# Editing an antibody Fv against the stress resistance protein BhsA

The target is multiple stress resistance protein BhsA from Enterobacteriaceae: MHTWLRFGEIEGISQSFAAVEVQSTPEGQQKVGTISANAGTNLGSLEEQLAQKADEMGAKSFRITSVTGPNTLHGTAVIYK

The starting Fv pairs heavy-chain (HC) and light-chain (LC) variable domains: VH: QVQLVQSGAEVKKPGSSVKVSCKASGGIISSYIISWVRQAPGQGLEWMGWIWPSVRYTNYAQKFQGRVIITADESSNTAYMELNSLKSEDTAVYYCAKIFRTRVPGRRVDYIGGFDIWGQGTMVTVSS VL: DIVLTQTPLSLPVSLGDQASISCRSSQSLLDSNGITYLHWYLQKPGQSPKLLIYKVSNRFSGVPDRFSGSGSGTDFTLKISRVEAEDLGVYFCSQDVNNQFFTFGAGTKLELK

The two are predicted to dock like this:
């Protein structure tokens, strides 16, 4: 189920299902919730975890709003549609 | 195109503090991860720490923990590095630099690593 | 801290020579995500460093194809197939394997004989 929200799993389909990470509030989209994730020490892994949760929620985009760490990373993001 | 413009050269006495500014133009500072890197005369590069302003997250190199404070002011689009308890060995050019991150088409902002944009540098001289 | 050791520290060349610069890491720079976070910079006299190669072998925008990077794990190499005058300066490697902390090599000065 989780993998069905991933980008481009079927050949011939170029449209992305993956939520886009944004650095500021996106124009023309509405905030629809918040998400959080934990990771070890790697920031890229934290961003991937947040992206995966945004995909699961059907978000068009997500914006990371807080991170704490460095040894046990925790991040939060706002999701938009 | 993003540019990072730093404050001018400073001469300081031992035991004092310095605060160097790094203003972004062509972009929004809070969306970047801004590092500070210094270079003593004739020497190599030394990473000091960084800030990710929009998520209020900072990291410092162990050597500078307790002496360096890195901040950002979103209203002025400027990052700052303050180094306290200055010693003669702190004489260096101080650079701000942006971590390389880019959008993968149809996906998240991807962390590439390294520094793709550097400020012009700020010479800080510590002498009695 | 992860230590990066560059050799040689000074590399005298003639224009048109091939050049090879080594960067060795005290620990593997391969992250659990399968990515190796090793980068190269060139600093010309009086200038800020500029990104040359990222993630071992990827040329940054505008970098000529005479520059190539290679390596894995702990051993990395930057090669210049035909040195030009604009290539002279100090080359640094850097790492950020955990995406949070950075270290640099000491630098290799590429200079005319």
């Amino acid at each position: 189920m989780h993998t069905w929200l991933r980008f481009g799993e079927i050949e011939g389909i170029s449209q992305s299902f993956a939520a886009v990470e944004v650095q500021s509030t996106p124009e023309g989209q509405q905030k629809v919730g918040t998400i959080s994730a934990n990771a070890g020490t790697n920031l890229g892994s934290l961003e991937e975890q947040l992206a995966q949760k945004a995909d699961e929620m059907g978000a068009k985009s997500f914006r990371i709003t807080s991170v704490t760490g460095p040894n046990t990373l925790h991040g939060t993001a706002v999701i938009y549609k | 195109q993003v540019q990072l413009v730093q404050s001018g050269a400073e001469v300081k006495k031992p035991g004092s503090s310095v605060k160097v500014s790094c203003k972004a133009s062509g972009g929004i500072i809070s969306s970047y991860i801004i590092s500070w890197v210094r270079q003593a005369p004739g020497q190599g590069l030394e990473w000091m720490g960084w800030i990710w302003p929009s998520v209020r997250y900072t990291n410092y190199a162990q050597k500078f923990q307790g002496r360096v404070i890195i901040t950002a002011d979103e209203s002025s689009n400027t990052a700052y590095m303050e180094l306290n308890s200055l010693k003669s060995e702190d004489t260096a050019v101080y650079y701000c630099a942006k971590i390389f991150r880019t959008r993968v088409p149809g996906r998240r902002v991807d962390y590439i690593g390294g520094f793709d944009i550097w400020g012009q540098g700020t010479m800080v001289t510590v002498s009695s | 801290d992860i230590v990066l050791t560059q050799t040689p520290l000074s590399l005298p060349v003639s224009l048109g020579d091939q050049a090879s610069i080594s960067c060795r890491s005290s620990q593997s720079l391969l992250d659990s995500n399968g990515i190796t976070y090793l980068h190269w910079y060139l600093q010309k006299p009086g200038q800020s460093p500029k990104l040359l190669i990222y993630k071992v072998s990827n040329r940054f925008s505008g970098v000529p194809d005479r520059f190539s990077g290679s390596g894995s794990g702990t051993d990395f190499t930057l090669k210049i197939s035909r040195v030009e005058a604009e290539d002279l300066g100090v080359y640094f490697c850097s790492q950020d394997v955990n995406n949070q902390f950075f270290t640099f090599g000491a630098g290799t000065k590429l200079e005319l004989k």

Numbering is sequential along each chain shown, and residues without an HC or LC label belong to the target. All structures and outcomes here are computed predictions, plausible but not verified by measurement.

In the starting complex, HC CDR2 covers the target strand I64–T68, while HC CDR3 reaches the acidic residues E21, E47 and E48. LC CDR3 meets the T41–G44 segment, where a loop enters a helix, and the nearby loop residue P70.

## Round 1: HC Y57E/LC N99D

Swapped into the starting design, HC Y57E/LC N99D is predicted to impair binding severely. HC Y57 originally lies against V67, T68, G69 and L73, and LC N99 hydrogen-bonds to the G44 backbone. The variant cannot be placed reliably. Carboxylates probably suit these uncharged surfaces poorly, though the two effects cannot be separated.

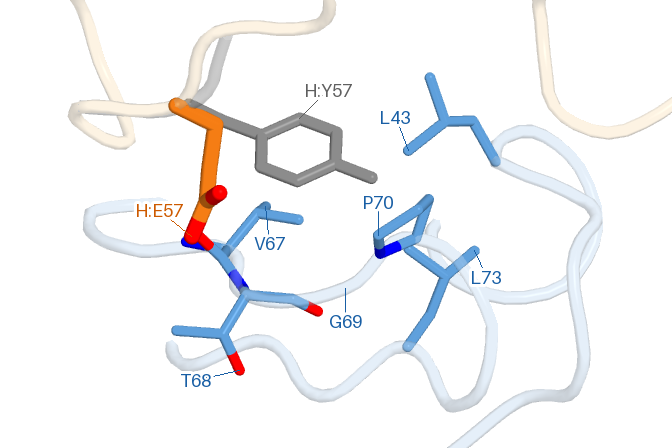
HC Y57E is overlaid on the earlier pose, with the old side chain gray, the new one orange, and target residues including V67, T68, G69 and L73 blue. Only one of the repeated predictions is pictured each time, with dashes for its possible hydrogen bonds; the description keeps to bonds found in a majority of the models.

## Round 2: HC Y57I/HC R101Y

When HC Y57I/HC R101Y is applied, modelled binding weakens sharply. The pair removes both the aromatic ring over V67–G69 and the salt bridges from HC R101 to E21 and E47. No dependable binding geometry emerges, and either loss could be responsible.

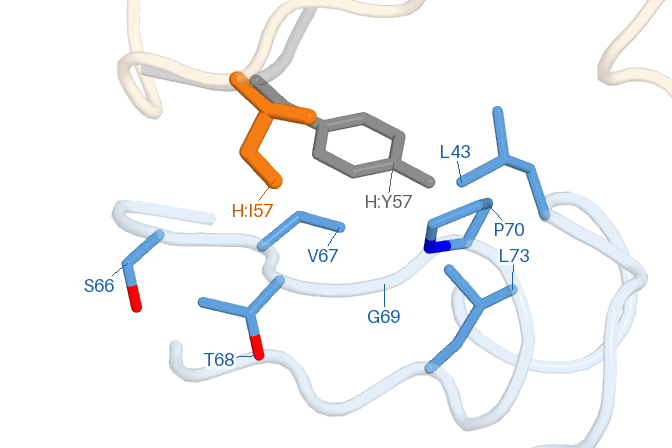
HC Y57I is overlaid on the earlier pose near V67, T68, G69 and L73.

## Round 3: LC N99Q

The prediction for LC N99Q is probably no real difference in affinity. The longer amide keeps the L43 contact and the hydrogen bond to the G44 backbone, and adds a bond to N42. That addition brings no evident benefit, so the starting design stays.

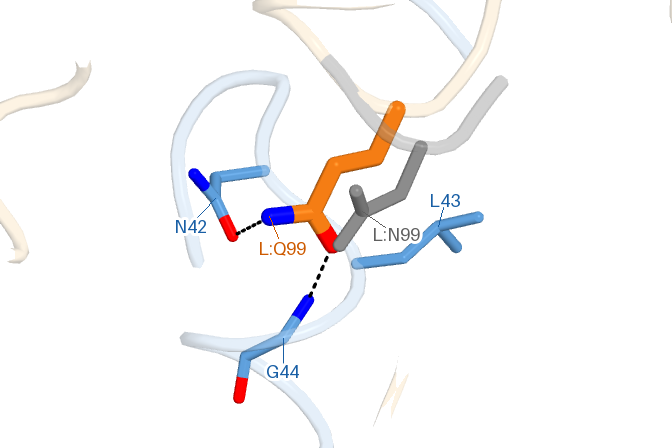
LC N99Q is shown with N42, L43 and G44.

## Round 4: LC F101W

Carrying LC F101W, the Fv is expected to bind better than the starting design. Phenylalanine contacts only P70, whereas tryptophan spans P70 and T41. The broader ring plausibly covers these loops more fully, although HC Y57 and LC Q100 lose contact with L73. The edit is carried forward.

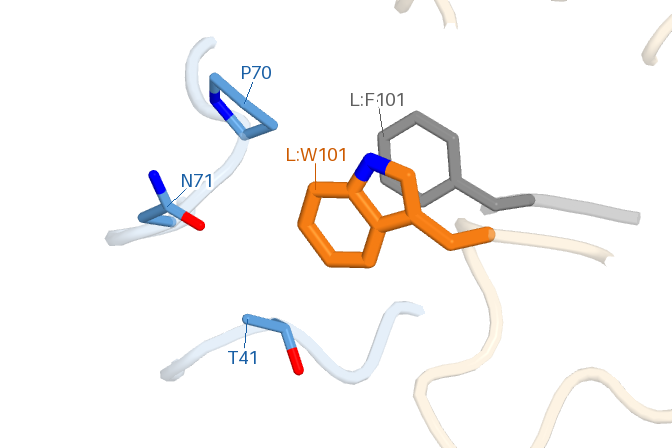
LC F101W is shown with T41, P70 and N71.

## Round 5: LC N99M

As a result of LC N99M, predicted affinity falls steeply. Methionine lies along N42, L43 and G44, but the asparagine's hydrogen bond to the G44 backbone is gone, and LC W101 loses T41. A polar amide seems to suit the start of this helix better than a hydrophobic chain.

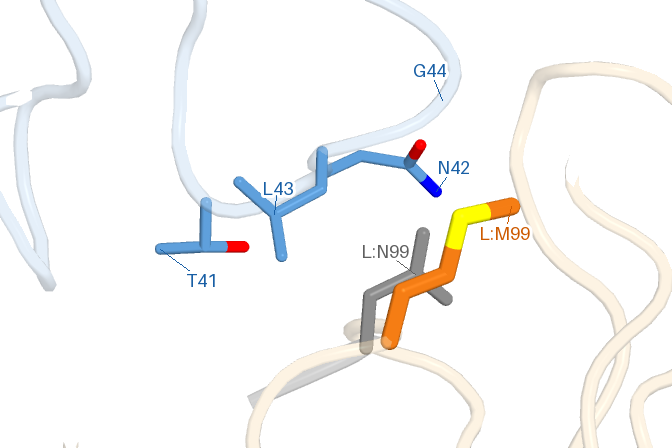
LC N99M is shown beside T41–G44.

## Round 6: HC G106L

Introduced into the best design so far, HC G106L is neutral for modelled binding. This CDR3 glycine only grazes A18 and V20, and leucine finds no lasting contact, so the added bulk appears to go unused.

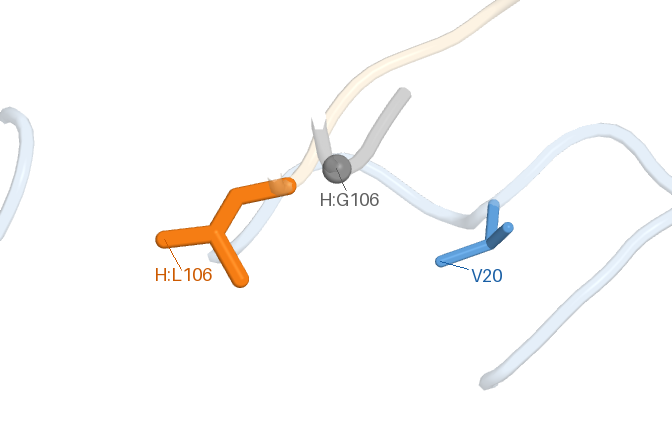
HC G106L is shown near V20.

## Round 7: HC Y111W

Swapping in HC Y111W does not appreciably alter predicted binding. The CDR3 tyrosine scarcely reaches G44, while tryptophan rests against L43 and G44. Losses elsewhere, including HC Y57 with G69 and LC W101 with T41, may offset this. The edit is not kept.

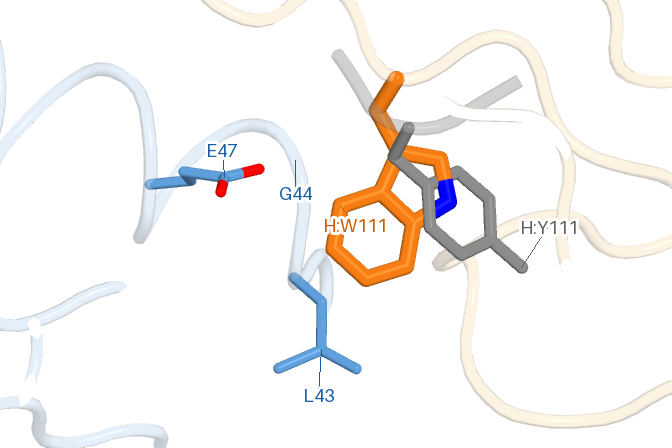
HC Y111W is shown with L43, G44 and E47.

## Round 8: LC N99G

When LC N99G is applied, binding is expected to weaken. Glycine gives up the N42 contact and the bond to the G44 backbone, and only brushes L43. A new backbone hydrogen bond between LC N98 and L43 apparently does not make up for the missing side chain.

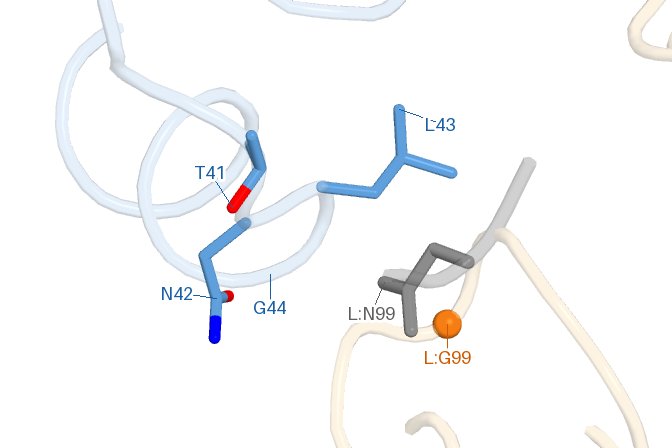
LC N99G is shown beside T41–G44.

## Round 9: HC V55S

For HC V55S, the computed outcome is a probable large loss in affinity. Valine lies across I64, T65, S66 and V67. Serine retains the backbone hydrogen bond with V67 but loses the rest of the strand, which suggests that nonpolar side-chain coverage matters here.

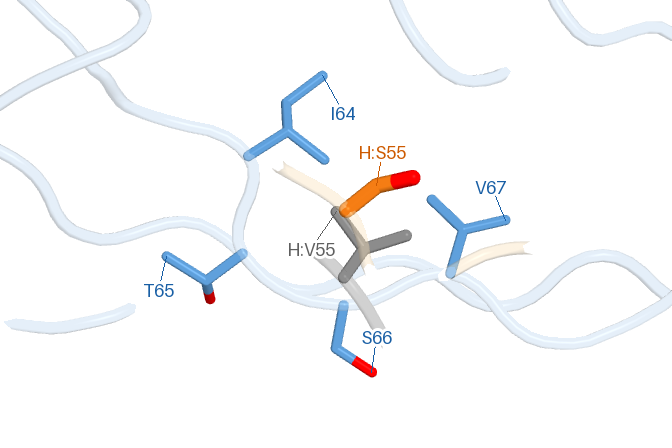
HC V55S is shown against I64–V67.

## Round 10: HC W52N/LC N98H

With HC W52N/LC N98H, the Fv is predicted to bind far worse than the best design so far. HC W52 previously leans on E47 and V67, while LC N98 sits at the fringe of T41 and N42. The variant's placement is uncertain. Loss of the large CDR2 ring is a plausible cause, but the histidine may contribute.

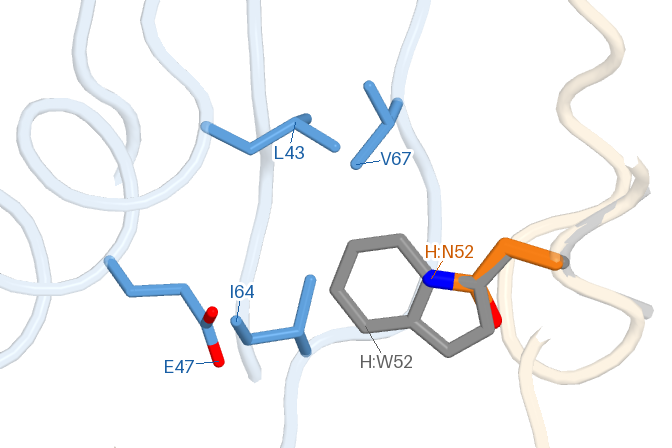
HC W52N is overlaid on the earlier pose near L43, E47, I64 and V67.

## Round 11: HC V55S/LC N99L

Following HC V55S/LC N99L, computed affinity decreases greatly, and no reliable complex is obtained. The pair removes the valine covering I64–V67 and the amide bonded to G44. Because the serine is already damaging alone, the cost of the leucine remains unknown.

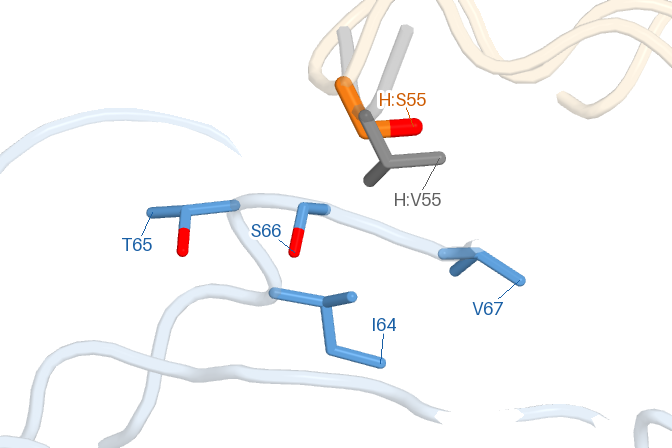
HC V55S is shown with I64, T65, S66 and V67.

## Round 12: HC W52L/HC Y111R

Introduced together, HC W52L/HC Y111R is a predicted setback for binding. Arginine turns a marginal contact into a hydrogen bond to the G44 backbone and a salt bridge with E48. Leucine, however, loses the tryptophan's contacts with E47 and V67. The new polar interactions seem insufficient to offset a looser CDR2.

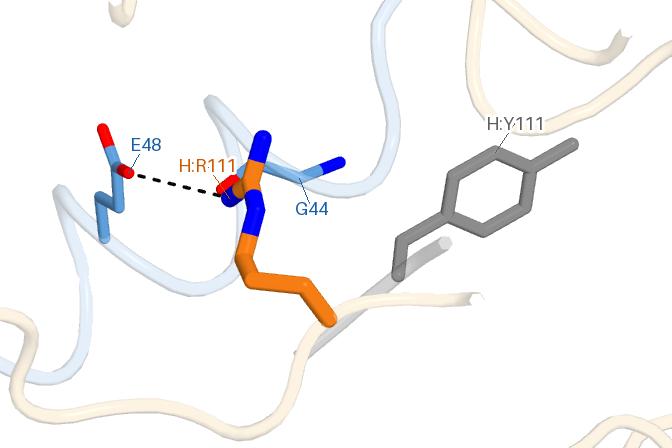
HC Y111R is shown with G44 and E48.

## Round 13: HC R56L/HC R101Y

Placed in the best design so far, HC R56L/HC R101Y impairs modelled binding. HC R56 only skirts T65–V67, whereas HC R101 forms a salt bridge with E47. Neither replacement holds a steady contact. The lost charge pair is the likelier explanation, consistent with round 2, though neither round isolates it.

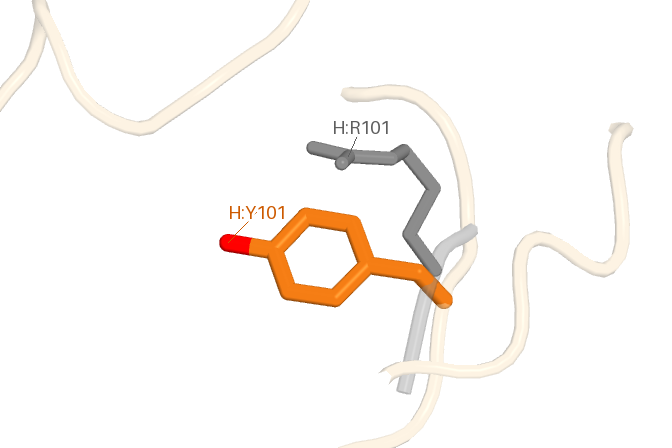
HC R101Y is shown with the old binder overlaid on the new pose and no target residue close enough to draw.

## Round 14: HC V109H/LC Q100W

Once HC V109H/LC Q100W is applied, binding is expected to weaken greatly. Histidine still touches E21 but lacks the valine's backbone hydrogen bond to it. Tryptophan spreads over T41, G69, P70 and L73 and keeps the glutamine's bond to the P70 backbone, but loses the one to T41. LC D31 also loses its bond to N42. Added surface may be a poor exchange for these polar links.

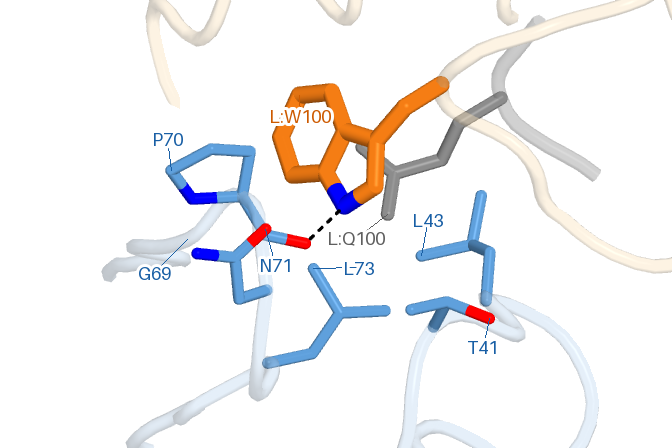
LC Q100W is shown with T41, L43, G69, P70 and L73.

## Round 15: HC I33N/LC N99Q

The prediction for HC I33N/LC N99Q is a probable gain in affinity. The edited residues' own contacts do not explain it: HC N33, in CDR1, loses a faint contact with L43, and LC Q99 only grazes L43 and G44. Elsewhere, HC W52 gains I64, HC Y57 gains L73 and LC N98 bonds to the L43 backbone, although HC V55 loses its bond to V67. LC N99Q is neutral in round 3, so the benefit may come from HC I33N or from the combination. Both edits are carried forward.

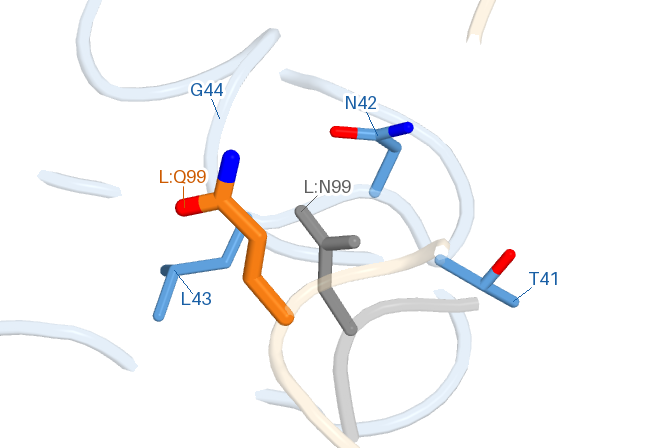
LC N99Q is shown beside T41–G44.

## Round 16: HC V55I

Carrying HC V55I, the Fv is modelled to bind like the best design so far. Isoleucine covers the same I64–V67 stretch as valine, supporting the inference that a branched hydrophobic residue suits this strand. Valine is retained.

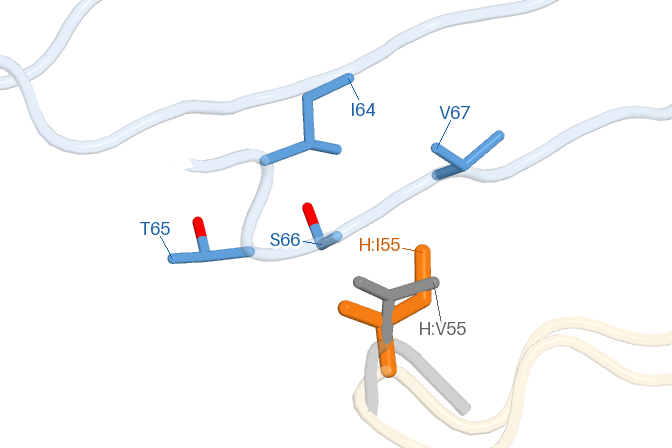
HC V55I is shown against I64–V67, with the old binder overlaid on the new pose.

## Round 17: HC R103F/LC V97D

As a result of HC R103F/LC V97D, predicted affinity increases. Phenylalanine settles against Q23, which the arginine hardly reaches. LC V97 is only marginally in touch with N42, and the aspartate has no stable target partner. The pose also shifts: HC V55 regains its backbone bond with V67, HC Y57 regains G69, and LC N98 bonds to T41. Either edit could drive the gain, and both are kept.

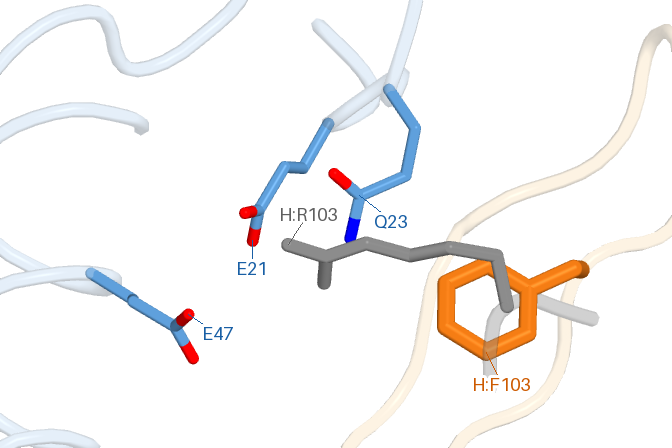
HC R103F is shown with E21, Q23 and E47.

## The final design

The best design overall carries HC I33N/HC R103F and LC V97D/LC N99Q/LC F101W. It is predicted to bind far better than the start, and its interface is modelled with confidence.

Its sequence is: VH: QVQLVQSGAEVKKPGSSVKVSCKASGGIISSYNISWVRQAPGQGLEWMGWIWPSVRYTNYAQKFQGRVIITADESSNTAYMELNSLKSEDTAVYYCAKIFRTFVPGRRVDYIGGFDIWGQGTMVTVSS VL: DIVLTQTPLSLPVSLGDQASISCRSSQSLLDSNGITYLHWYLQKPGQSPKLLIYKVSNRFSGVPDRFSGSGSGTDFTLKISRVEAEDLGVYFCSQDDNQQWFTFGAGTKLELK

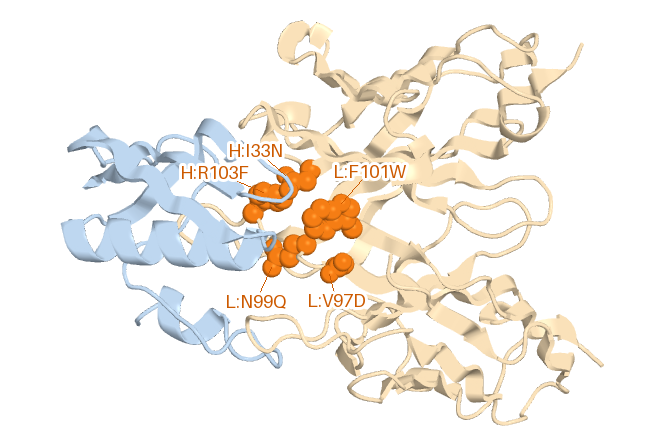
The final complex is shown with the target pale blue, the binder pale orange, and side chains that differ from the start as orange spheres.

## What BhsA wants from a binder

Along I64–P70 and at nearby L43, the predictions favor aromatic and hydrophobic coverage from HC W50, HC W52, HC V55 and HC Y57. The evidence is cleanest at HC 55, where valine and isoleucine both serve and serine does not. Replacements of HC W52 and HC Y57 fare badly, but only paired edits test them.

Around T41–G44, the favored LC CDR3 offers amides at positions 98, 99 and 100, which hydrogen-bond largely to the target backbone, followed by a tryptophan at 101 spanning T41 and P70. Asparagine or glutamine suits LC 99, while methionine and glycine are best avoided.

At the acidic patch, the predictions favor keeping HC R101 between E21 and E47 and HC V109 along E21–Q23. A phenylalanine at HC 103, against Q23, is favored in combination with LC D97, as is HC N33 with LC Q99. Extra bulk at the peripheral positions HC 106 and HC 111 brings no predicted gain, and new contacts that come at the expense of strand coverage or the LC CDR3 amides are disfavored.